# Improving a minibinder against an HEPN-domain protein

The target is the RiboL-PSP-HEPN domain-containing protein from *Methanosarcina acetivorans*.

Target sequence: MVHNLPYKITLIDARASVDTLNQTIEWLHQGYLAQKWYMIVKRFDEAEKLLLSDNSNSDENQIHPNINNAIIMVYSALEEALSLKKISLNLQSNDCENVFSNVELLAAHGINVRSNAWEKLTSMRNRMVHGTNLGNTNTKIESLNFLLPDLRTVLKMLNPLDLEIEEISYAKVSIDVV

Starting binder, the first incumbent: SSMRINVHLEDRARREKFLAEVGLSPDLITVISDKHVRVDFPELPPPDTIRRVVLAAFGLRRR

A model of the two together, with the target as the first chain:
Amino acid sequence: MVHNLPYKITLIDARASVDTLNQTIEWLHQGYLAQKWYMIVKRFDEAEKLLLSDNSNSDENQIHPNINNAIIMVYSALEEALSLKKISLNLQSNDCENVFSNVELLAAHGINVRSNAWEKLTSMRNRMVHGTNLGNTNTKIESLNFLLPDLRTVLKMLNPLDLEIEEISYAKVSIDVV
Amino acid sequence: SSMRINVHLEDRARREKFLAEVGLSPDLITVISDKHVRVDFPELPPPDTIRRVVLAAFGLRRR
């Protein structure tokens, strides 16, 4: 059983044509890309919701608004989108996972996702990870909100799909050919 | 050859949307549960039929 893949094909004494199997694998691969992309966009959207929910006079029992979590969620969504776009274009397969090198690689292939908003987000995340980002929560919220429209533009440029998504949700597909 | 496609979906609403979209004969379809549909082709279906099932399962549409 292939772990974490939303599809599987099993051939049991099969006489299926190579062309049919290859086409089926391609459609299943589009399903995989769609599932990953859906989760990425959902995480970005949920981070935006966390920031909006911090607009009220919430008590401690409403702990969902957390600017540090929103920064992490936005950053990880964009990082995963970079990687997924790379995979969709069959660009490099080594284990180097440098965000800026992926940005430059995509730009060299015509996908220019360089942005000041992206660099500022990376700085915010790096300061947080190193424990130097202990400032006012409202200032961090305002800064992230200011960046979000440009960051969403970057996210849209990273969409790996050739197909339209109407309202995708999680699915798994197993195909047995006998 | 024959082909069996097992489709697992998030909930009953998605299952019903899948069934409506694939447009297959009821004879080919077995509803196993709220989240599980099985499609059985006694012979290999045309590639466009397989495509339709896979895209419907993932909620994708051809441009």
């Amino acid at each position: 059983m292939v772990h974490n893949l939303p599809y599987k094909i099993t051939l049991i004494d099969a006489r299926a044509s190579v062309d049919t199997l290859n086409q089926t694998i391609e459609w299943l691969h589009q399903g995989y890309l769609a599932q990953k992309w859906y989760m990425i966009v959902k995480r970005f959207d949920e981070a935006e919701k966390l920031l909006l929910s911090d607009n009220s006079n919430s008590d401690e029992n409403q702990i969902h608004p957390n600017i540090n979590n929103a920064i992490i969620m936005v950053y990880s969504a964009l990082e995963e989108a970079l990687s997924l776009k790379k995979i969709s274009l069959n660009l490099q397969s080594n284990d180097c996972e440098n965000v800026f090198s992926n940005v430059e690689l995509l730009a060299a292939h015509g996908i220019n996702v360089r942005s000041n908003a992206w660099e500022k987000l990376t700085s915010m995340r790096n300061r947080m990870v190193h424990g130097t980002n202990l400032g006012n929560t409202n200032t961090k919220i305002e800064s992230l909100n200011f960046l979000l429209p440009d960051l969403r533009t970057v996210l849209k440029m990273l969409n790996p799909l050739d197909l339209e998504i109407e309202e995708i949700s999680y699915a798994k597909v197993s195909i047995d050919v006998v | 050859s024959s082909m069996r496609i097992n489709v697992h979906l998030e909930d009953r609403a998605r299952r019903e949307k899948f069934l409506a979209e694939v447009g297959l004969s009821p004879d080919l379809i077995t509803v196993i549960s709220d989240k599980h549909v099985r499609v059985d082709f006694p012979e290999l279906p045309p590639p466009d039929t397989i495509r339709r099932v896979v895209l419907a399962a993932f909620g994708l549409r051809r441009r």

Everything below is computed, not measured: the complexes are predicted structures, and each binding effect is judged from how the predicted interface rates.

## 1. Ser2, Ala57 and Leu60

What happens when the incumbent takes alanine in place of Ser2 on its first strand, glutamate in place of Ala57 on its second helix, and phenylalanine in place of Leu60 in the loop that follows?

Prediction: predicted affinity falls by a large margin, and the incumbent stays. In the incumbent, Leu60 nestles among target residues Gln30, Ala34, Leu163 and Ile165, Ala57 lightly meets target Ala171 and Val173, and Ser2 pairs backbone to backbone with target Val178. The variant has no placement the model trusts, so its contacts cannot be compared. A charged glutamate facing nonpolar Ala171 and Val173 is a plausible liability, but the three changes cannot be separated.

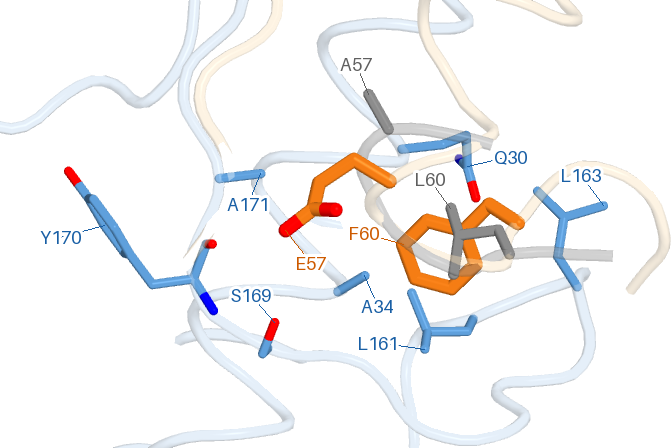
Phenylalanine in place of Leu60 and glutamate in place of Ala57, laid onto the earlier design's pose: old side chains gray, new ones orange, and target residues including Gln30, Ala34, Leu163 and Ala171 blue. Dashes in these pictures mark polar contacts in a single prediction; some don't hold up in repeat predictions, and the text doesn't count them.

## 2. Arg14

Arg14 sits on the binder's first helix. What does asparagine in place of Arg14 do?

Prediction: this variant is predicted to bind worse, so the incumbent is kept. Arg14 has only slight contact with target Glu167 and Ser169; asparagine keeps a light touch on Ser169 alone. Elsewhere, binder Glu10 gives up its hydrogen bond to Ser169 and leans on Tyr170 instead, while Leu60 loses Leu163. A likely reason is charge: asparagine is neutral and cannot attract the acidic Glu167 as arginine can.

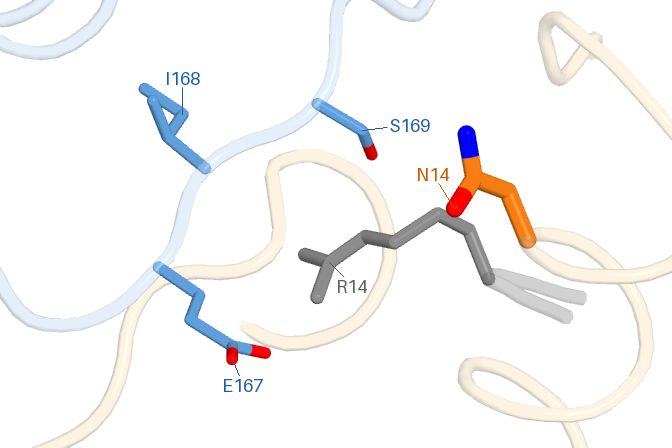
Asparagine in place of Arg14, with target residues Glu167, Ile168 and Ser169.

## 3. Ser2

Ser2 lies near the start of the binder's first strand. Can it be exchanged for something much larger, with tyrosine in place of Ser2?

Prediction: predicted affinity is about the same, and the incumbent is not replaced. The backbone pairing between position 2 and target Val178 survives the change, which may be why the larger side chain matters so little. Some contacts elsewhere do disappear: Ser1 no longer bonds to the backbone of target Arg15, Glu10 loses its hydrogen bond to Ser169, and Arg63 moves off Leu163.

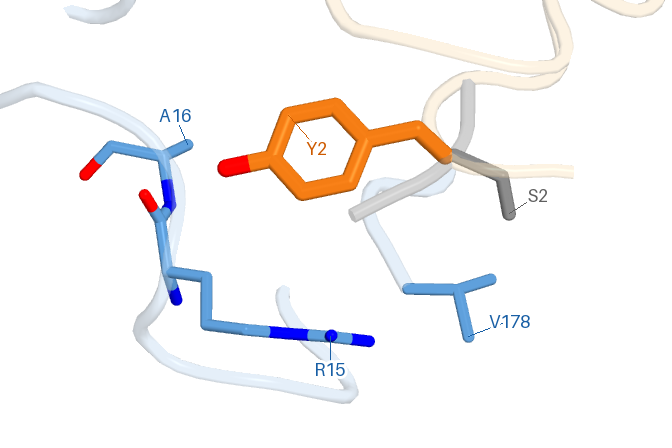
Tyrosine in place of Ser2, with target residues Arg15, Ala16 and Val178.

## 4. Arg62

Arg62 is in the loop at the binder's C-terminal end. Does it matter which basic residue stands there, if lysine takes the place of Arg62?

Prediction: almost nothing changes in predicted binding, and the incumbent remains. Arg62 brushes target Leu163, whereas lysine lies more firmly against it. Both side chains are long and positively charged, so a similar result is unsurprising; the modest extra contact brings no visible benefit.

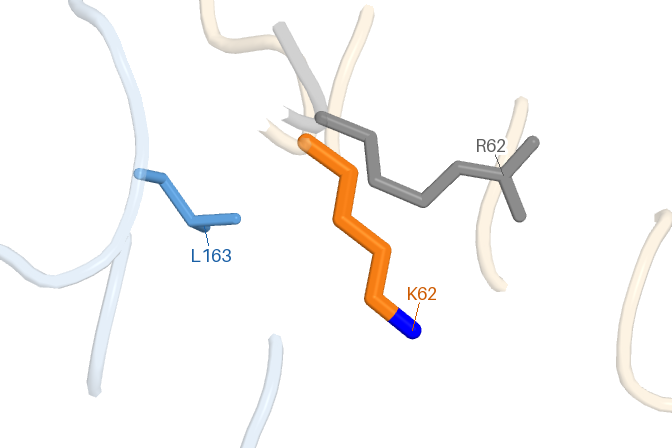
Lysine in place of Arg62, with target residue Leu163.

## 5. Asn6, Val7 and Arg51

Two neighbors on the first strand and one residue on the second helix change together: valine in place of Asn6, lysine in place of Val7, and valine in place of Arg51. How does the variant fare?

Prediction: it is predicted to bind far worse, leaving the incumbent in place. Before the changes, Asn6 pairs through its backbone with target Ser174, Val7 just reaches target Lys172, and Arg51 lies against target Trp27. Afterwards the model offers no dependable placement. Lysine at position 7 would bring positive charge toward the positive Lys172, which may hurt, though the blame cannot be assigned to any one of the three.

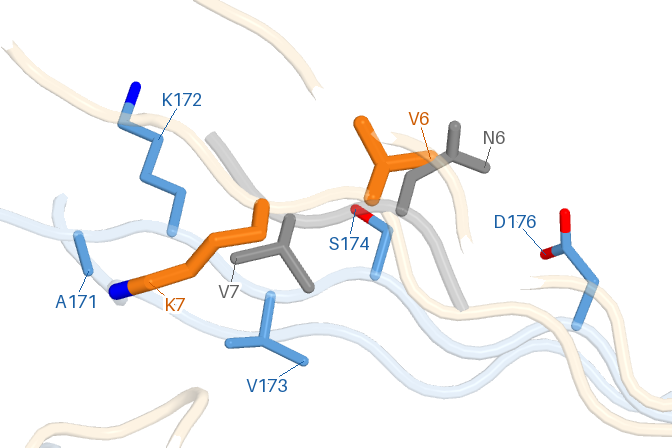
Valine in place of Asn6 and lysine in place of Val7, laid onto the earlier design's pose, with target residues including Lys172, Val173 and Ser174.

## 6. Phe58

Phe58 is at the end of the binder's second helix. What if its aromatic ring is removed, with alanine in place of Phe58?

Prediction: predicted affinity drops sharply, and the incumbent holds. Phe58 is surrounded by target residues Pro6, Gly31, Gln35, Ala171 and Val173, drawn from separate parts of the target chain. With alanine, the model no longer gives a reliable complex. Since this is the only change, the loss belongs to position 58, and the likely cause is that alanine is too small to replace the ring's nonpolar surface.

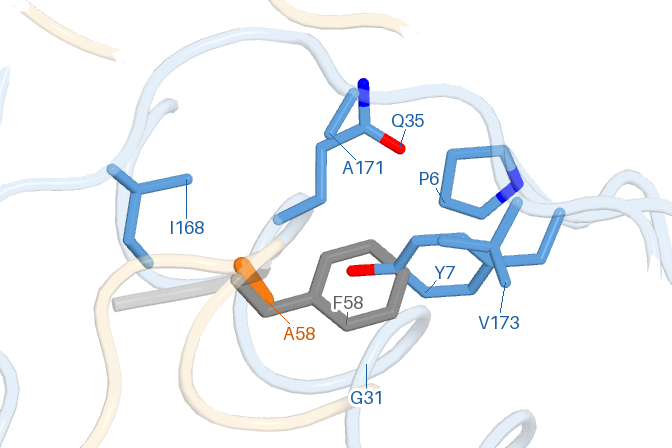
Alanine in place of Phe58, with target residues including Pro6, Gly31, Gln35, Ala171 and Val173.

## 7. Leu9, Leu44 and Phe58

Now phenylalanine goes in place of Leu9, methionine in place of Leu44, and serine in place of Phe58. The first two positions are in loops; the third is the helix position just discussed. What follows?

Prediction: the variant is predicted to bind much worse than the incumbent, which is retained. Leu9 has slight contact with target Tyr170 and Ala171, Leu44 rests on target Ala16, and Phe58 has the broad set of contacts described above. None can be traced in the variant, whose placement is uncertain. Serine is small and polar, so losing the ring is a reasonable suspect, but the other two changes may contribute.

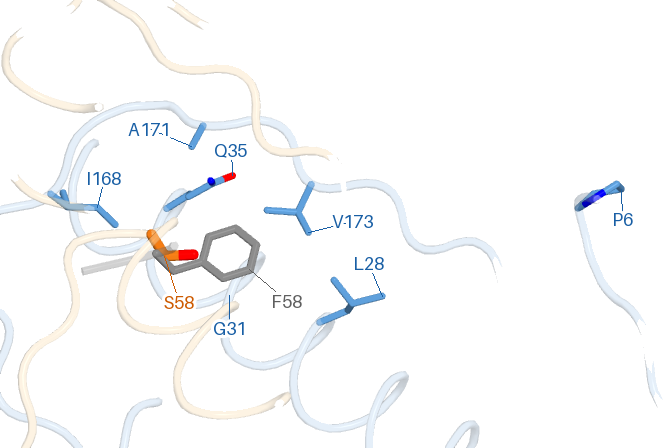
Serine in place of Phe58, with target residues including Pro6, Leu28, Gly31, Gln35 and Val173.

## 8. Glu10

Glu10 occupies the loop after the first strand. It hydrogen-bonds to target Ser169, lies against it, and pairs through its backbone with target Tyr170. What happens with tyrosine in place of Glu10?

Prediction: predicted affinity rises by a large margin, and this variant becomes the incumbent. Surprisingly, Tyr10 itself has no lasting contact with the target. The gains are elsewhere: Arg14 forms a salt bridge with target Glu167, the backbone of Ala57 hydrogen-bonds to Ser169, and Phe58 reaches Leu28. Arg63 loses Leu163. One possible reason is the removal of a negative charge from a region where the target has acidic residues such as Glu167; the contacts do not prove it.

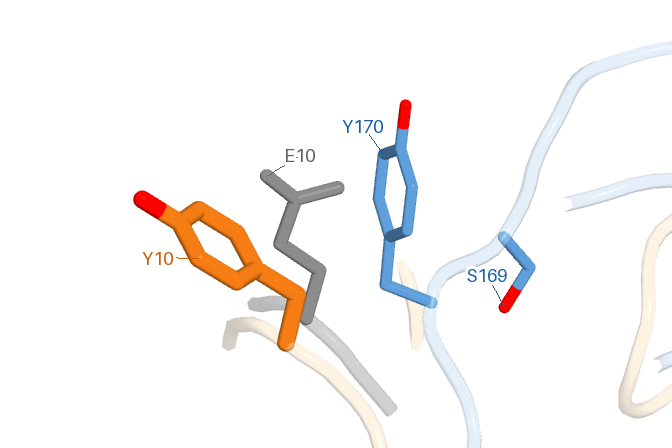
Tyrosine in place of Glu10, with target residues Ser169 and Tyr170.

## 9. Ile50

Ile50, on the second helix, faces target Thr24 and Trp27. Does a side chain able to hydrogen-bond do better there, with histidine in place of Ile50?

Prediction: no, predicted affinity falls steeply, and the incumbent from the previous change stands. Histidine still touches both Thr24 and Trp27 and even adds a hydrogen bond to Thr24. Ser1, far away in sequence, loses its bond to the backbone of target Arg15. The listed contacts alone do not explain so large a loss; histidine's greater polarity at a largely nonpolar contact may be part of it.

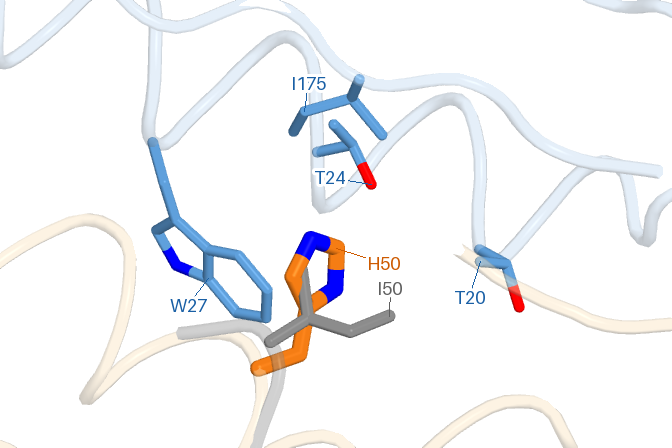
Histidine in place of Ile50, with target residues Thr20, Thr24, Trp27 and Ile175.

## 10. Pro47, Thr49 and Arg63

Methionine goes in place of Pro47 and arginine in place of Thr49, both on the second helix, and glutamine in place of Arg63 at the C-terminal end. How do they perform together?

Prediction: the variant is predicted to bind better, and all three changes carry forward in the new incumbent. Pro47 has only faint contact with target Thr20 and Trp27, while Met47 covers both and adds Gln23. Position 49 has no steady target contact before or after. Arg63 gives up a hydrogen bond to the backbone of Leu161 and its contact with Glu164; Gln63 merely skims Asp162, Leu163 and Glu164. Leu55 also gains Trp27, and Phe58 gains a backbone pairing with Ser169. Methionine's long nonpolar side chain plausibly helps, but the trio was not tested apart.

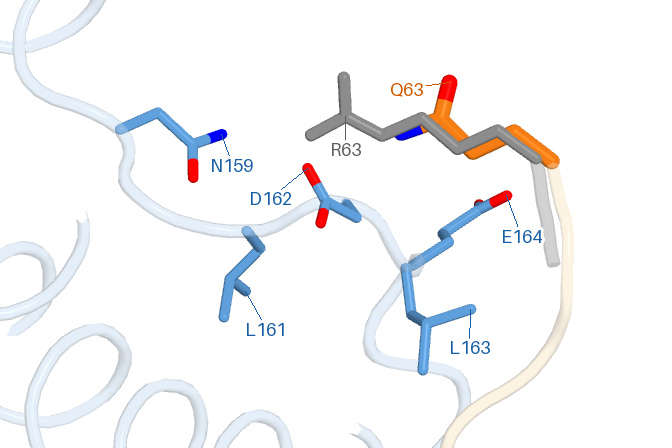
Glutamine in place of Arg63, with target residues including Leu161, Asp162, Leu163 and Glu164.

## 11. Ser2, Val54 and Leu55

Can the binder take three aromatic rings at once: phenylalanine in place of Ser2 on the first strand, and tyrosine in place of both Val54 and Leu55 on the second helix?

Prediction: predicted affinity falls heavily, and the incumbent is unchanged. Val54 sits against target Trp27 and Leu28, Leu55 against Trp27 and Leu163, and Ser2 keeps its backbone pairing with Val178. The variant yields no trustworthy arrangement. Two bulky tyrosines may be too large for the space beside Trp27, though phenylalanine at position 2 changes at the same time.

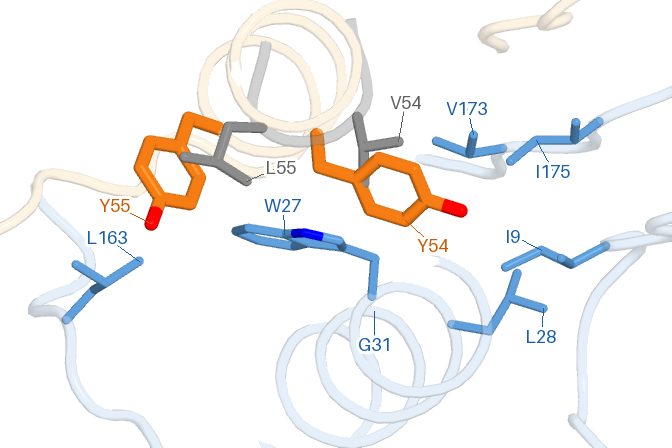
Tyrosine in place of Val54 and of Leu55, with target residues including Trp27, Leu28, Gly31 and Leu163.

## 12. Met3, Lys17 and Val54

This variant has phenylalanine in place of Met3 on the first strand, arginine in place of Lys17 on the first helix, and methionine in place of Val54 on the second. Is it an improvement?

Prediction: it is not; predicted binding is far weaker, and the incumbent stays. Met3 rests on target Ile175, Lys17 forms a salt bridge with target Glu167, and Val54 contacts Trp27 and Leu28. No confident replacement for these contacts emerges. Arginine keeps the positive charge of Lys17, so the added bulk at positions 3 and 54 seems the likelier problem, but this remains a guess.

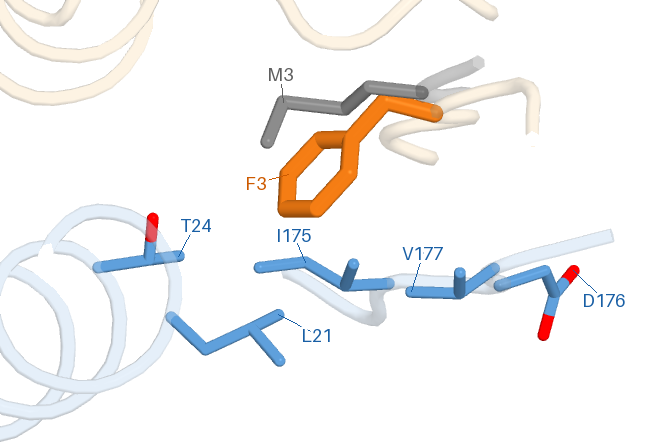
Phenylalanine in place of Met3, with target residues including Thr24, Ile175, Asp176 and Val177.

## 13. Ile5

Ile5 is in the middle of the first strand, its side chain against target Ile175. What does arginine in place of Ile5 do?

Prediction: this variant is predicted to bind far worse, and the incumbent remains. The binder takes up a different pose, in which Arg5 hydrogen-bonds to target Gln23, lies on Trp27, and pairs through its backbone with Ser174 and Asp176. More contacts at this one position do not make a better complex. A charged side chain is probably a poor substitute for isoleucine beside nonpolar Ile175.

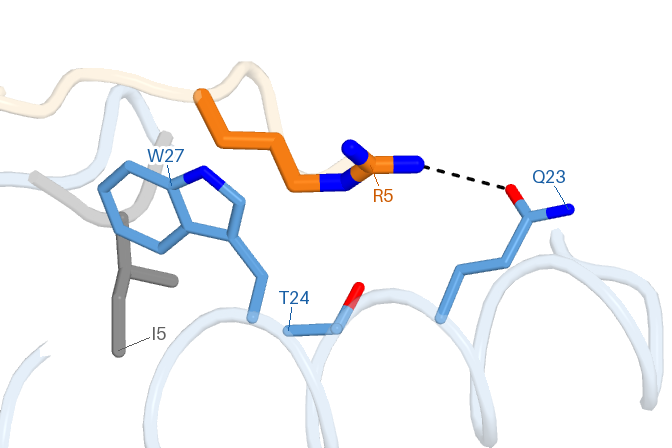
Arginine in place of Ile5, with the old binder laid onto the new pose and target residues Gln23, Thr24 and Trp27.

## 14. Ser1

Ser1, in the loop at the binder's N-terminus, hydrogen-bonds to the backbone of target Arg15. What does threonine in place of Ser1 change?

Prediction: very little, since predicted affinity is about the same and the incumbent is kept. The hydrogen bond goes, and Thr1 has only passing contact with target Arg15, Val177 and Val178. That bond therefore appears to contribute little to predicted binding.

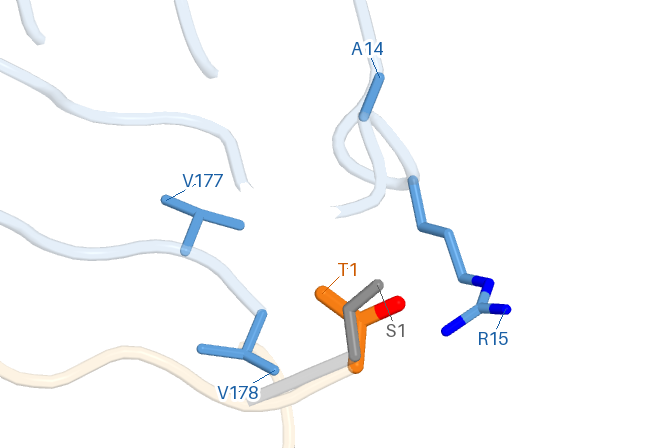
Threonine in place of Ser1, with target residues Ala14, Arg15, Val177 and Val178.

## 15. Ser1 again

What if the side chain at this position cannot hydrogen-bond at all, with valine in place of Ser1?

Prediction: predicted binding again barely moves, and the incumbent is not displaced. Val1 loses the bond to the backbone of Arg15 and just meets target Val178. As with threonine, the likely reading is that this end of the binder is tolerant.

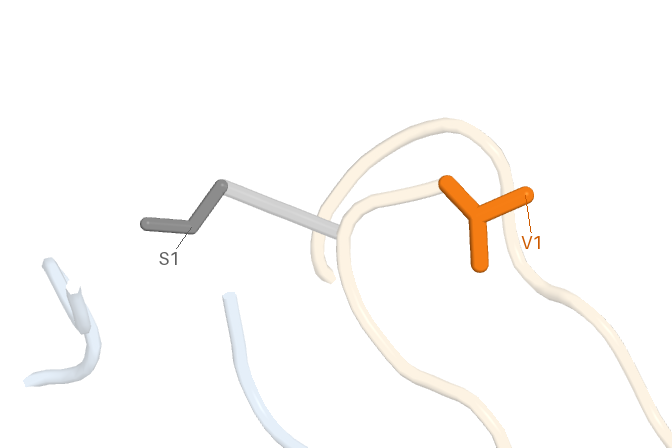
Valine in place of Ser1, with the old binder laid onto the new pose; no target residue is close enough to be drawn.

## The design that stands at the end

The overall best is the incumbent carrying tyrosine in place of Glu10, methionine in place of Pro47, arginine in place of Thr49 and glutamine in place of Arg63. It is predicted to bind far better than the starting design.

Final binder: SSMRINVHLYDRARREKFLAEVGLSPDLITVISDKHVRVDFPELPPMDRIRRVVLAAFGLRRQ

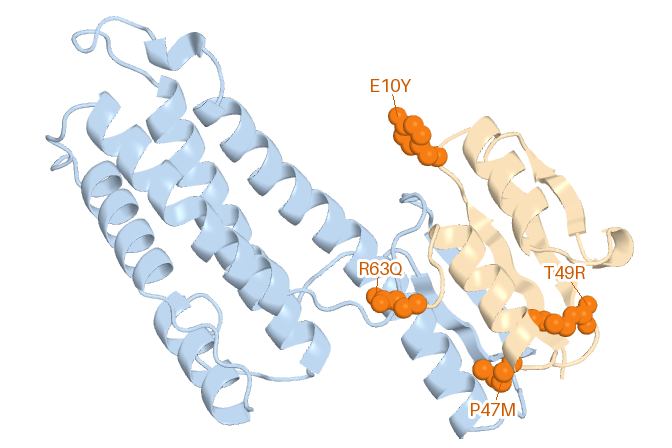
The whole final complex, with the target pale blue, the binder pale orange, and the side chains that differ from the start shown as orange spheres.

## What does this target want from a binder?

The predictions favor a nonpolar second helix and following loop set against the target's helices. Phe58 is the clearest case: alanine alone is costly, and serine fails in company. Ile50 should stay nonpolar, since histidine is costly even with its contacts kept. Methionine at 47 is worth keeping, though its own share of the gain is unknown. Val54, Leu55 and Leu60 make nonpolar contacts in the final design, and bulkier replacements there fail, but only in combinations.

On the first strand, backbone pairing with target residues 172 to 178 runs alongside nonpolar contacts from Met3 and Ile5 to Ile175. Arginine at 5 is best avoided; position 3 is less certain. Positions 1 and 2 tolerate some single changes.

Near the target's acidic Glu167, the predictions favor positive charge at Arg14, with Lys17 also forming a salt bridge. At position 10, tyrosine is strongly preferred to glutamate, for reasons the contacts leave open. Above all, an added hydrogen bond is no guarantee of a better predicted complex if it costs nonpolar character or shifts the pose.